Substitutions in a minibinder against a Methylobacterium polyhydroxyalkanoic acid system protein

The target is a polyhydroxyalkanoic acid system protein from Methylobacterium.

Target sequence: MAKQIVITVPHSLATEEVRRRLDRHTDWAKRRLEKDNIKIAIEDWHGNARGFAARALGQNVSGSLDIGEDALRLTAALPLTLGLFSPVLEAAARHYAAELLA

Starting binder sequence: EKKYKFDGKEYSEKELIKLIAAGFASDDEEKYEKAVEMFRRIAKKKSLKSHVIFLKVMLEFFKKNKMPGLYEIAKEEYEEYIKKLEKEENQ

This is the structural model for those sequences.
């Protein structure tokens, strides 16, 4: 049983530019999350989508990032216990996305 | 002062925040599940006050678990919501 969260961040860039920014900052994002004791594995692109798997607090989180023409969509499946944290996790995701897309 | 009742005991808001954060950090499944129940009851009625309590629990939890990035984000959210709550109470 898992709670799915969906986070949509508007953007006004070409999808190729969004993808280039995400690629450029992948190592930065991994290091930033590791300082919070979150380990993340990021999969290769399949079109404009890529999956990820994270481990935090002894729990596993999986999801995908999809680049749309007008918005970046982050979908994550949270274990039921982590689902209670979803409002802060959503704020964090929007914060980091806003930094990448500025 | 509002009191919350769980299993025949009454708790202040401060007591609940500490118990919930400690329960989320616990390896004891029963304590963890009790904390989840307490938290869900607080979050059941969505209001500015309940969201501020939620953020206080998160701040305590992220501090205890040494997650400084998440702590700062939750603190920014907390400060925004406390301003909203103060505006609502002044009306």
């Amino acid at each position: 049983m898992a709670k799915q969260i969906v986070i949509t961040v508007p953007h006004s860039l070409a999808t190729e530019e969004v993808r280039r920014r995400l690629d450029r900052h992948t190592d930065w994002a991994k290091r930033r999350l590791e300082k919070d004791n979150i380990k993340i594995a990021i999969e290769d692109w399949h079109g404009n989508a890529r999956g990820f798997a994270a481990r935090a607090l002894g729990q596993n989180v999986s999801g995908s990032l999809d680049i749309g023409e007008d918005a970046l969509r982050l979908t994550a499946a949270l274990p039921l216990t982590l689902g209670l944290f979803s409002p802060v996790l959503e704020a964090a995701a929007r914060h980091y996305a806003a930094e990448l897309l500025a | 002062e509002k009191k919350y009742k769980f299993d025949g005991k009454e708790y202040s808001e401060k007591e609940l925040i500490k118990l919930i954060a400690a329960g989320f950090a616990s390896d004891d499944e029963e304590k963890y599940e009790k904390a989840v129940e307490m938290f869900r009851r607080i979050a059941k009625k969505k209001s500015l006050k309940s969201h501020v309590i939620f953020l206080k629990v998160m701040l305590e939890f992220f501090k205890k678990n040494k997650m400084p990035g998440l702590y700062e984000i939750a603190k920014e959210e907390y400060e925004e919501y406390i301003k909203k709550l103060e505006k609502e109470e002044n009306q």

All structures and effects here are computed, not measured, with each effect coming from a comparison of predicted interfaces.

The first mutant changes the binder's Val36 to Ile and Gly69 to Ile, and it is superior by the score. The starting design has no reliable predicted pose. Now Ile36, in helix 2, rests on target Leu84, while Ile69, in helix 4, lies against target Arg32, Lys35 and Asp36 and makes a backbone hydrogen bond to that aspartate. Added nonpolar surface plausibly helps, though neither substitution can be credited alone. This becomes the parent sequence.

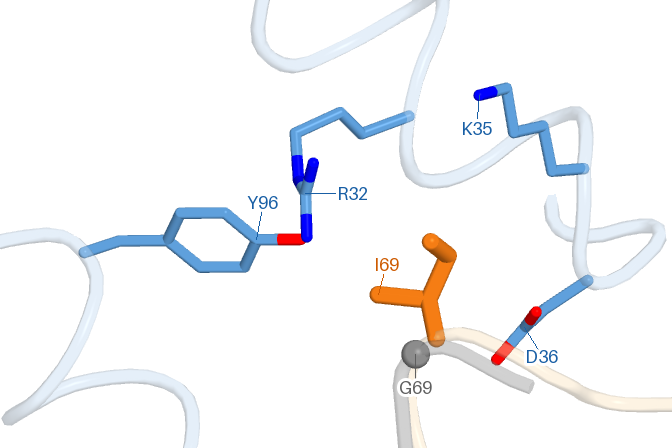
Gly69 to Ile by target Arg32, Lys35, Asp36 and Tyr96, with the old side chain gray, the new one orange and target residues blue. Each close-up shows one of several predicted models, with close polar atoms joined by dashes; only those that persist from model to model count as bonds in the text.

Phe54 to Gly with Pro68 to Asn is strongly disfavored by the calculation, and no dependable pose remains. In the parent, Phe54 covers target Pro87 and Val88, while Pro68 only grazes target Lys35 and Asp36. Glycine's flexibility may loosen helix 3, but the asparagine could also be responsible.

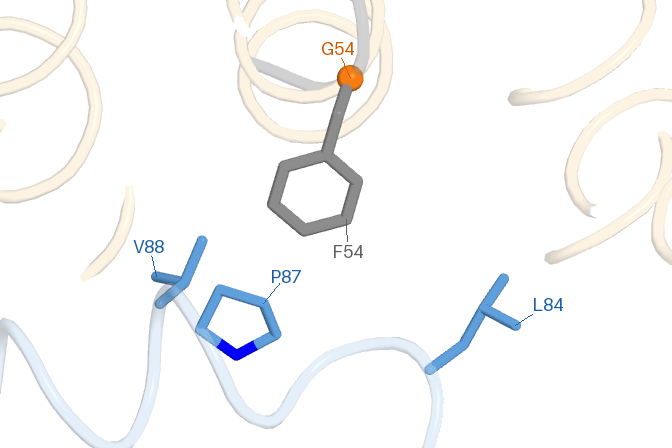
Phe54 to Gly, overlaid on the parent's pose, with target Leu84, Pro87 and Val88.

Changing Met67 to Lys and Leu70 to Asn gives a far inferior score, again without a settled pose. The parent's Met67 reaches from a loop to target Asp36, Ile38 and Leu57, and Leu70 makes a backbone hydrogen bond to target Asp36. Charged or polar replacements probably fit poorly beside these largely greasy neighbors.

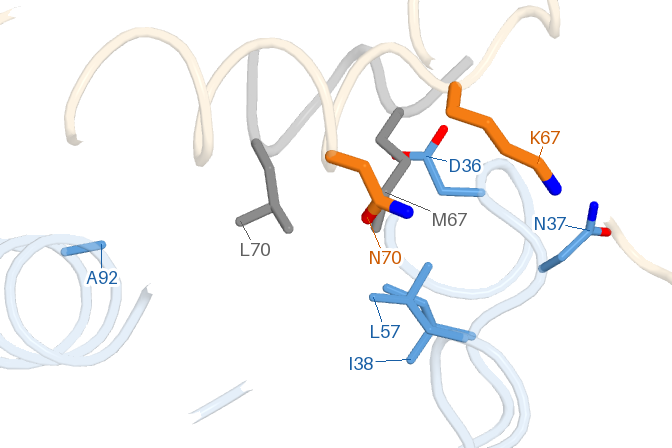
Met67 to Lys and Leu70 to Asn, with target Asp36, Asn37, Ile38, Leu57 and Ala92.

The calculation disfavors Phe54 to Pro combined with Glu77 to Asp, and cannot place this mutant with confidence. The parent's Glu77 touches target Ala91 and forms a salt bridge with target Arg94, which the shorter aspartate may struggle to reach. Proline, lacking a backbone NH, could also distort helix 3.

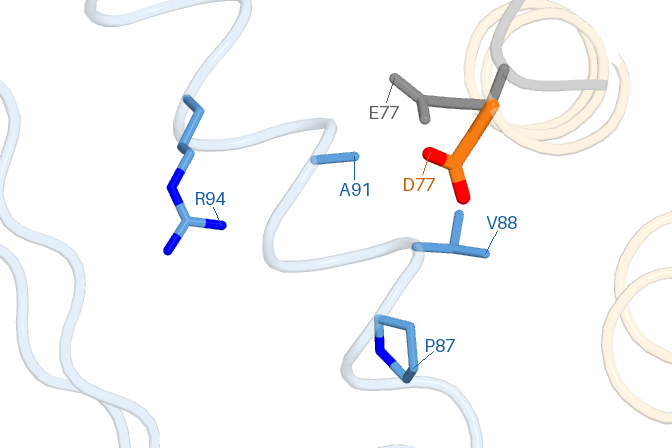
Glu77 to Asp, with target Pro87, Val88, Ala91 and Arg94.

Lys31 to Leu is essentially neutral by the score. Neither side chain at this helix 2 position keeps up contact with the target, so the parent sequence stays.

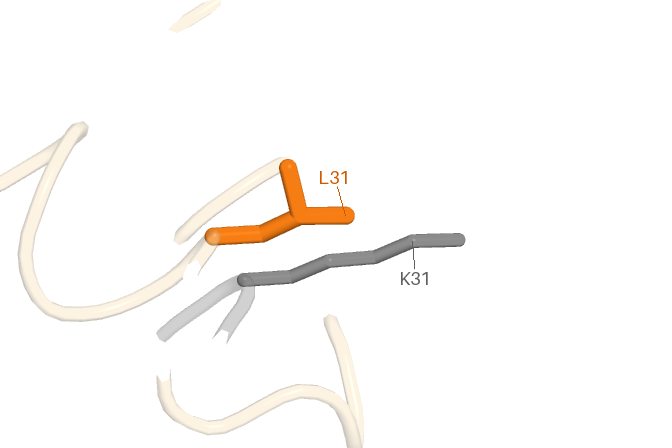
Lys31 to Leu, with no target residue close enough to draw.

Glu1 to Ser together with Phe54 to Gln is favored by the calculation and is carried forward. Position 1 makes no lasting contact either way. Gln54 gives up the ring's contact with target Pro87 and Val88 without a steady replacement, while binder Tyr32 gains a hydrogen bond to target Thr81. The ring is evidently dispensable. Glutamine suits a helix better than glycine or proline does, which may distinguish the three mutants, although each carries a second substitution.

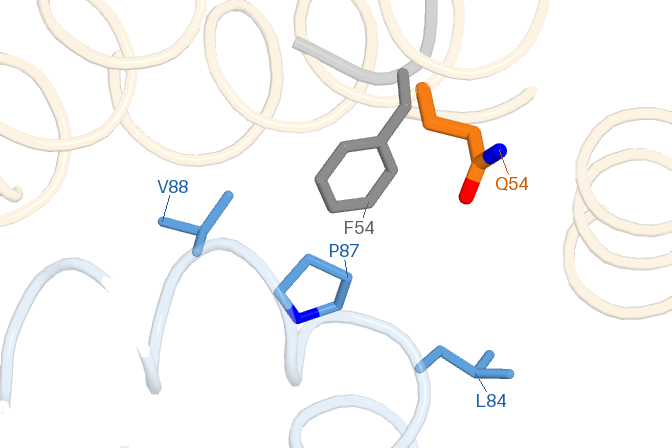
Phe54 to Gln, with target Leu84, Pro87 and Val88.

Ile69 to Ala is inferior by the score. Alanine keeps the backbone hydrogen bond to target Asp36 and still touches target Arg32, but no longer packs against Lys35 or Asp36. A new contact between binder Met58 and target Leu89 does not compensate. Isoleucine's bulk seems useful for covering the carbon stretches of these charged side chains.

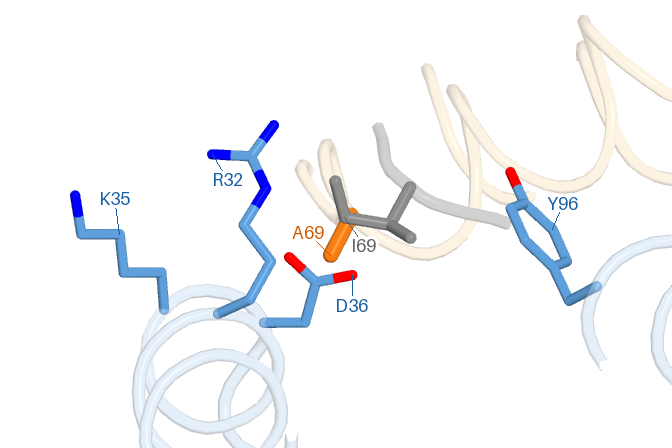
Ile69 to Ala, with target Arg32, Lys35, Asp36 and Tyr96.

With Phe61 to Ile, the mutant is superior by the score and becomes the parent sequence. Both versions of this helix 3 residue meet target Leu57 and Phe85, so the differences lie nearby. Binder Tyr32 trades its hydrogen bond to target Thr81 for bonds to target Gln59 and the Leu57 backbone. Binder Ile36 shifts from target Leu84 to Thr81, and binder Phe24 also leaves Leu84. The smaller side chain may let the helices settle differently.

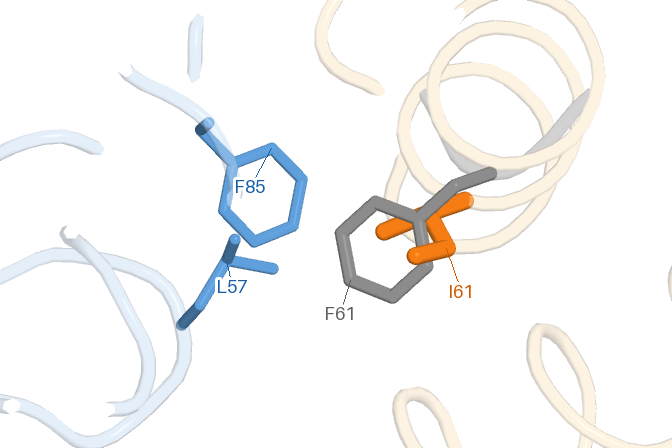
Phe61 to Ile, with target Leu57 and Phe85.

Pairing Arg40 to Thr with Ile73 to Thr is favored by the calculation, and both are kept. Thr40 only brushes target Leu84, where arginine packed against it. Thr73 retains target Ala91 and Ala92 and exchanges His95 for Val88. Binder Leu70 moves its packing from target Asp36 to Leu89, while binder Ile61 and Tyr32 lose their contacts with target Leu57. A compact residue at 73 may seat helix 4 better, but the two effects cannot be separated.

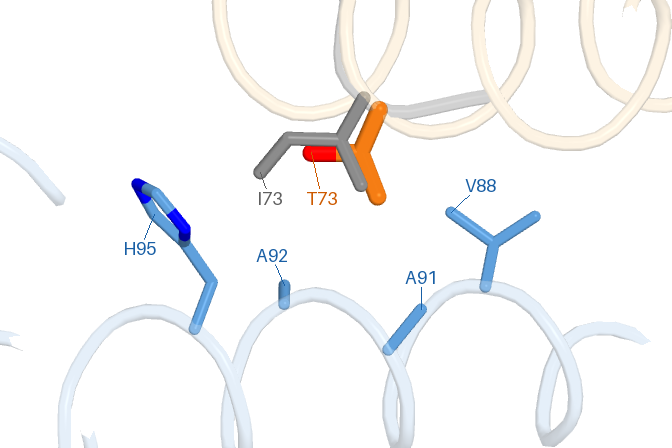
Ile73 to Thr, with target Val88, Ala91, Ala92 and His95.

Lys44 to Asp plus Ile61 to Phe is far inferior by the score and leaves the pose uncertain. The parent's Lys44 has no persistent target contact, whereas Ile61 sits on target Phe85. Either the charge reversal in helix 2 or the bulkier ring could be the cause.

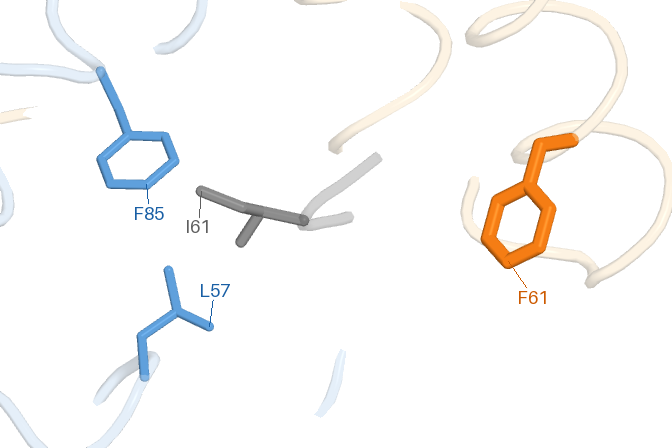
Ile61 to Phe, overlaid on the parent's pose, with target Leu57 and Phe85.

The calculation heavily disfavors Phe24 to Leu with Met58 to Asn. Binder residue 24 slips from target Phe85 to Leu84, and Asn58 keeps target Phe85 and Val88 but loses Pro87. Binder Phe39 also leaves target Phe85, and a hydrogen bond that Gln54 makes in the current parent, to the target Leu84 backbone, disappears. Thinner hydrophobic cover around Phe85 is a likely explanation.

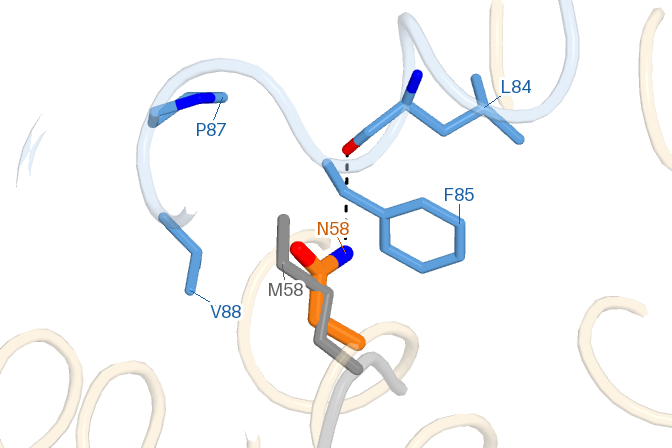
Met58 to Asn, with target Leu84, Phe85, Pro87 and Val88.

Ile61 to Phe on its own is markedly inferior by the score. The ring keeps target Phe85 and adds Leu57, while binder Phe24 regains target Leu84 and binder Tyr32 bonds to target Thr81 again. However, binder Ile36 loses target Thr81, Met58 loses target Pro87, and the Gln54 hydrogen bond goes. The ring appears to displace its neighbors, and it could account for the result with Asp44 as well.

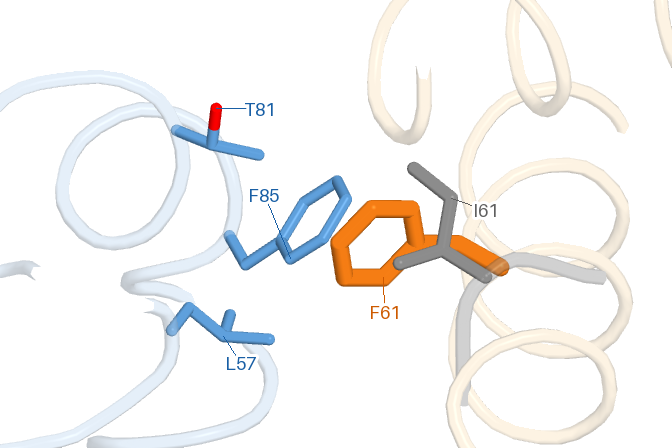
Ile61 to Phe, with target Leu57, Thr81 and Phe85.

Phe62 to Met is disfavored by the calculation, although methionine touches the same target residues, Phe85 and Val88. Binder Tyr32 and Ile61 return to target Leu57, and binder Ala43 meets target Leu84. Against that, binder Phe24 loses target Phe85, His51 loses target Pro87, and Gln54 loses its hydrogen bond. A rigid ring at 62 may organize this cluster better than a flexible chain.

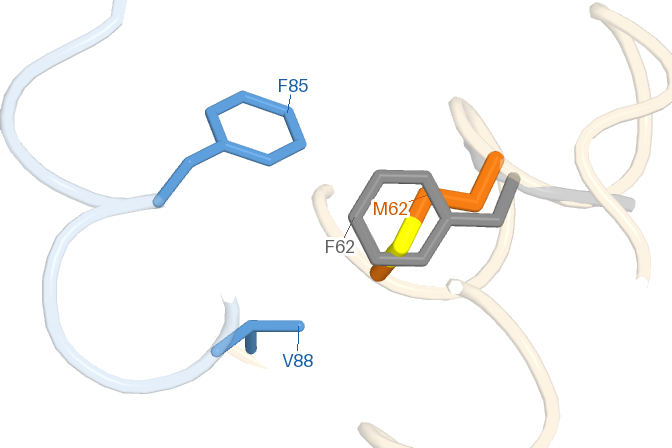
Phe62 to Met, with target Phe85 and Val88.

Thr73 to Glu yields an inferior score. Glutamate keeps target Ala92 and reaches Tyr96, forming a hydrogen bond, but abandons Val88 and Ala91. Binder Pro68 also comes off target Asp36. The new bond apparently does not repay the lost close fit against a nonpolar surface.

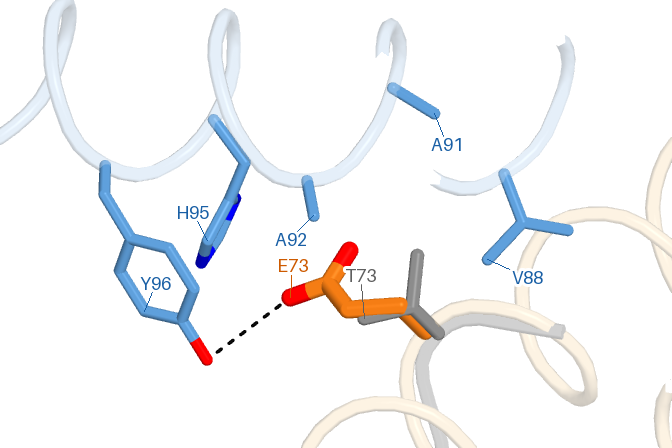
Thr73 to Glu, with target Val88, Ala91, Ala92, His95 and Tyr96.

Ile36 to Ser alongside Met58 to Asn is strongly disfavored by the calculation. Where isoleucine packed against target Thr81, serine only skims Thr81 and Leu84. Asn58 holds target Phe85 but loses Pro87 and Val88, and renewed packing of binder Leu70 on target Asp36 does not make up for it. Both Asn58 mutants fare badly, suggesting that methionine's nonpolar reach matters, though neither isolates it.

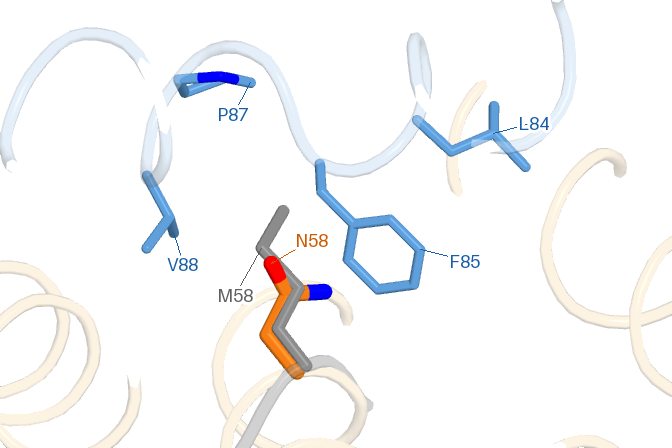
Met58 to Asn, with target Leu84, Phe85, Pro87 and Val88.

His51 to Ile with Leu70 to Lys is much inferior by the score and has no trustworthy pose. In the parent, His51 rests on target Pro87, and Leu70 contacts target Leu89 while its backbone bonds to target Asp36. Lysine would bring charge into a hydrophobic spot, echoing the polar Asn70, but Ile51 may contribute too.

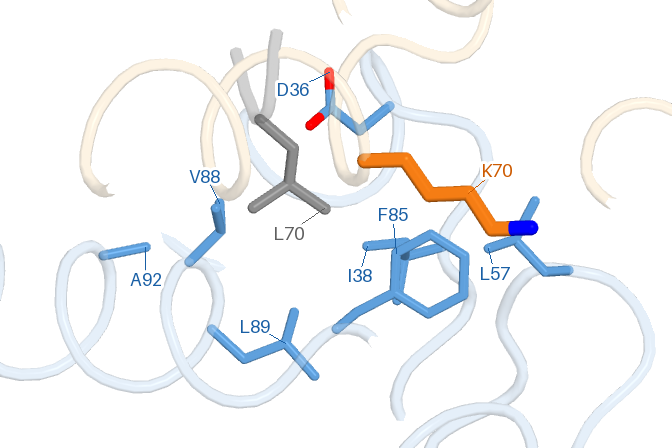
Leu70 to Lys, overlaid on the parent's pose, with target Asp36, Ile38, Leu57, Phe85, Val88, Leu89 and Ala92.

The best design carries Glu1 to Ser, Val36 to Ile, Arg40 to Thr, Phe54 to Gln, Phe61 to Ile, Gly69 to Ile and Ile73 to Thr. It is far superior to the start by the score, and its interface is predicted with confidence.

Final binder sequence: SKKYKFDGKEYSEKELIKLIAAGFASDDEEKYEKAIEMFTRIAKKKSLKSHVIQLKVMLEIFKKNKMPILYETAKEEYEEYIKKLEKEENQ

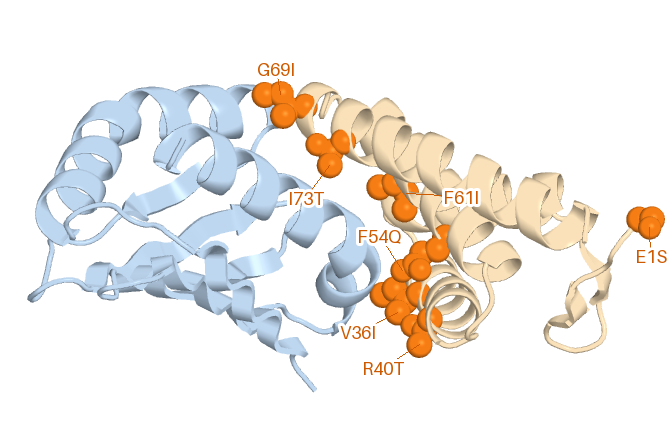
The final complex, with the target pale blue, the binder pale orange and side chains that differ from the start as orange spheres.

The predictions favor hydrophobic cover over the target's helical stretch from Leu84 to Ala92. Binder Phe24, Phe39, Met58, Ile61 and Phe62 surround target Phe85, and shape matters: single substitutions support isoleucine over phenylalanine at 61, and phenylalanine over methionine at 62. At the edge, binder Ile36 meets target Thr81, His51 meets target Pro87, and Gln54 bonds to the target Leu84 backbone.

Around target Asp36 and Asn37, the preferred design uses backbone hydrogen bonds from binder residues 65, 66, 69 and 70, with nonpolar side chains at Met67, Ile69 and Leu70. Compact Thr73 fits against target Val88, Ala91 and Ala92. The calculations argue against alanine at binder position 69 and glutamate at 73. On the less certain evidence of paired substitutions, they also discourage glycine or proline at 54 and polar or charged replacements at 36, 58, 67 and 70.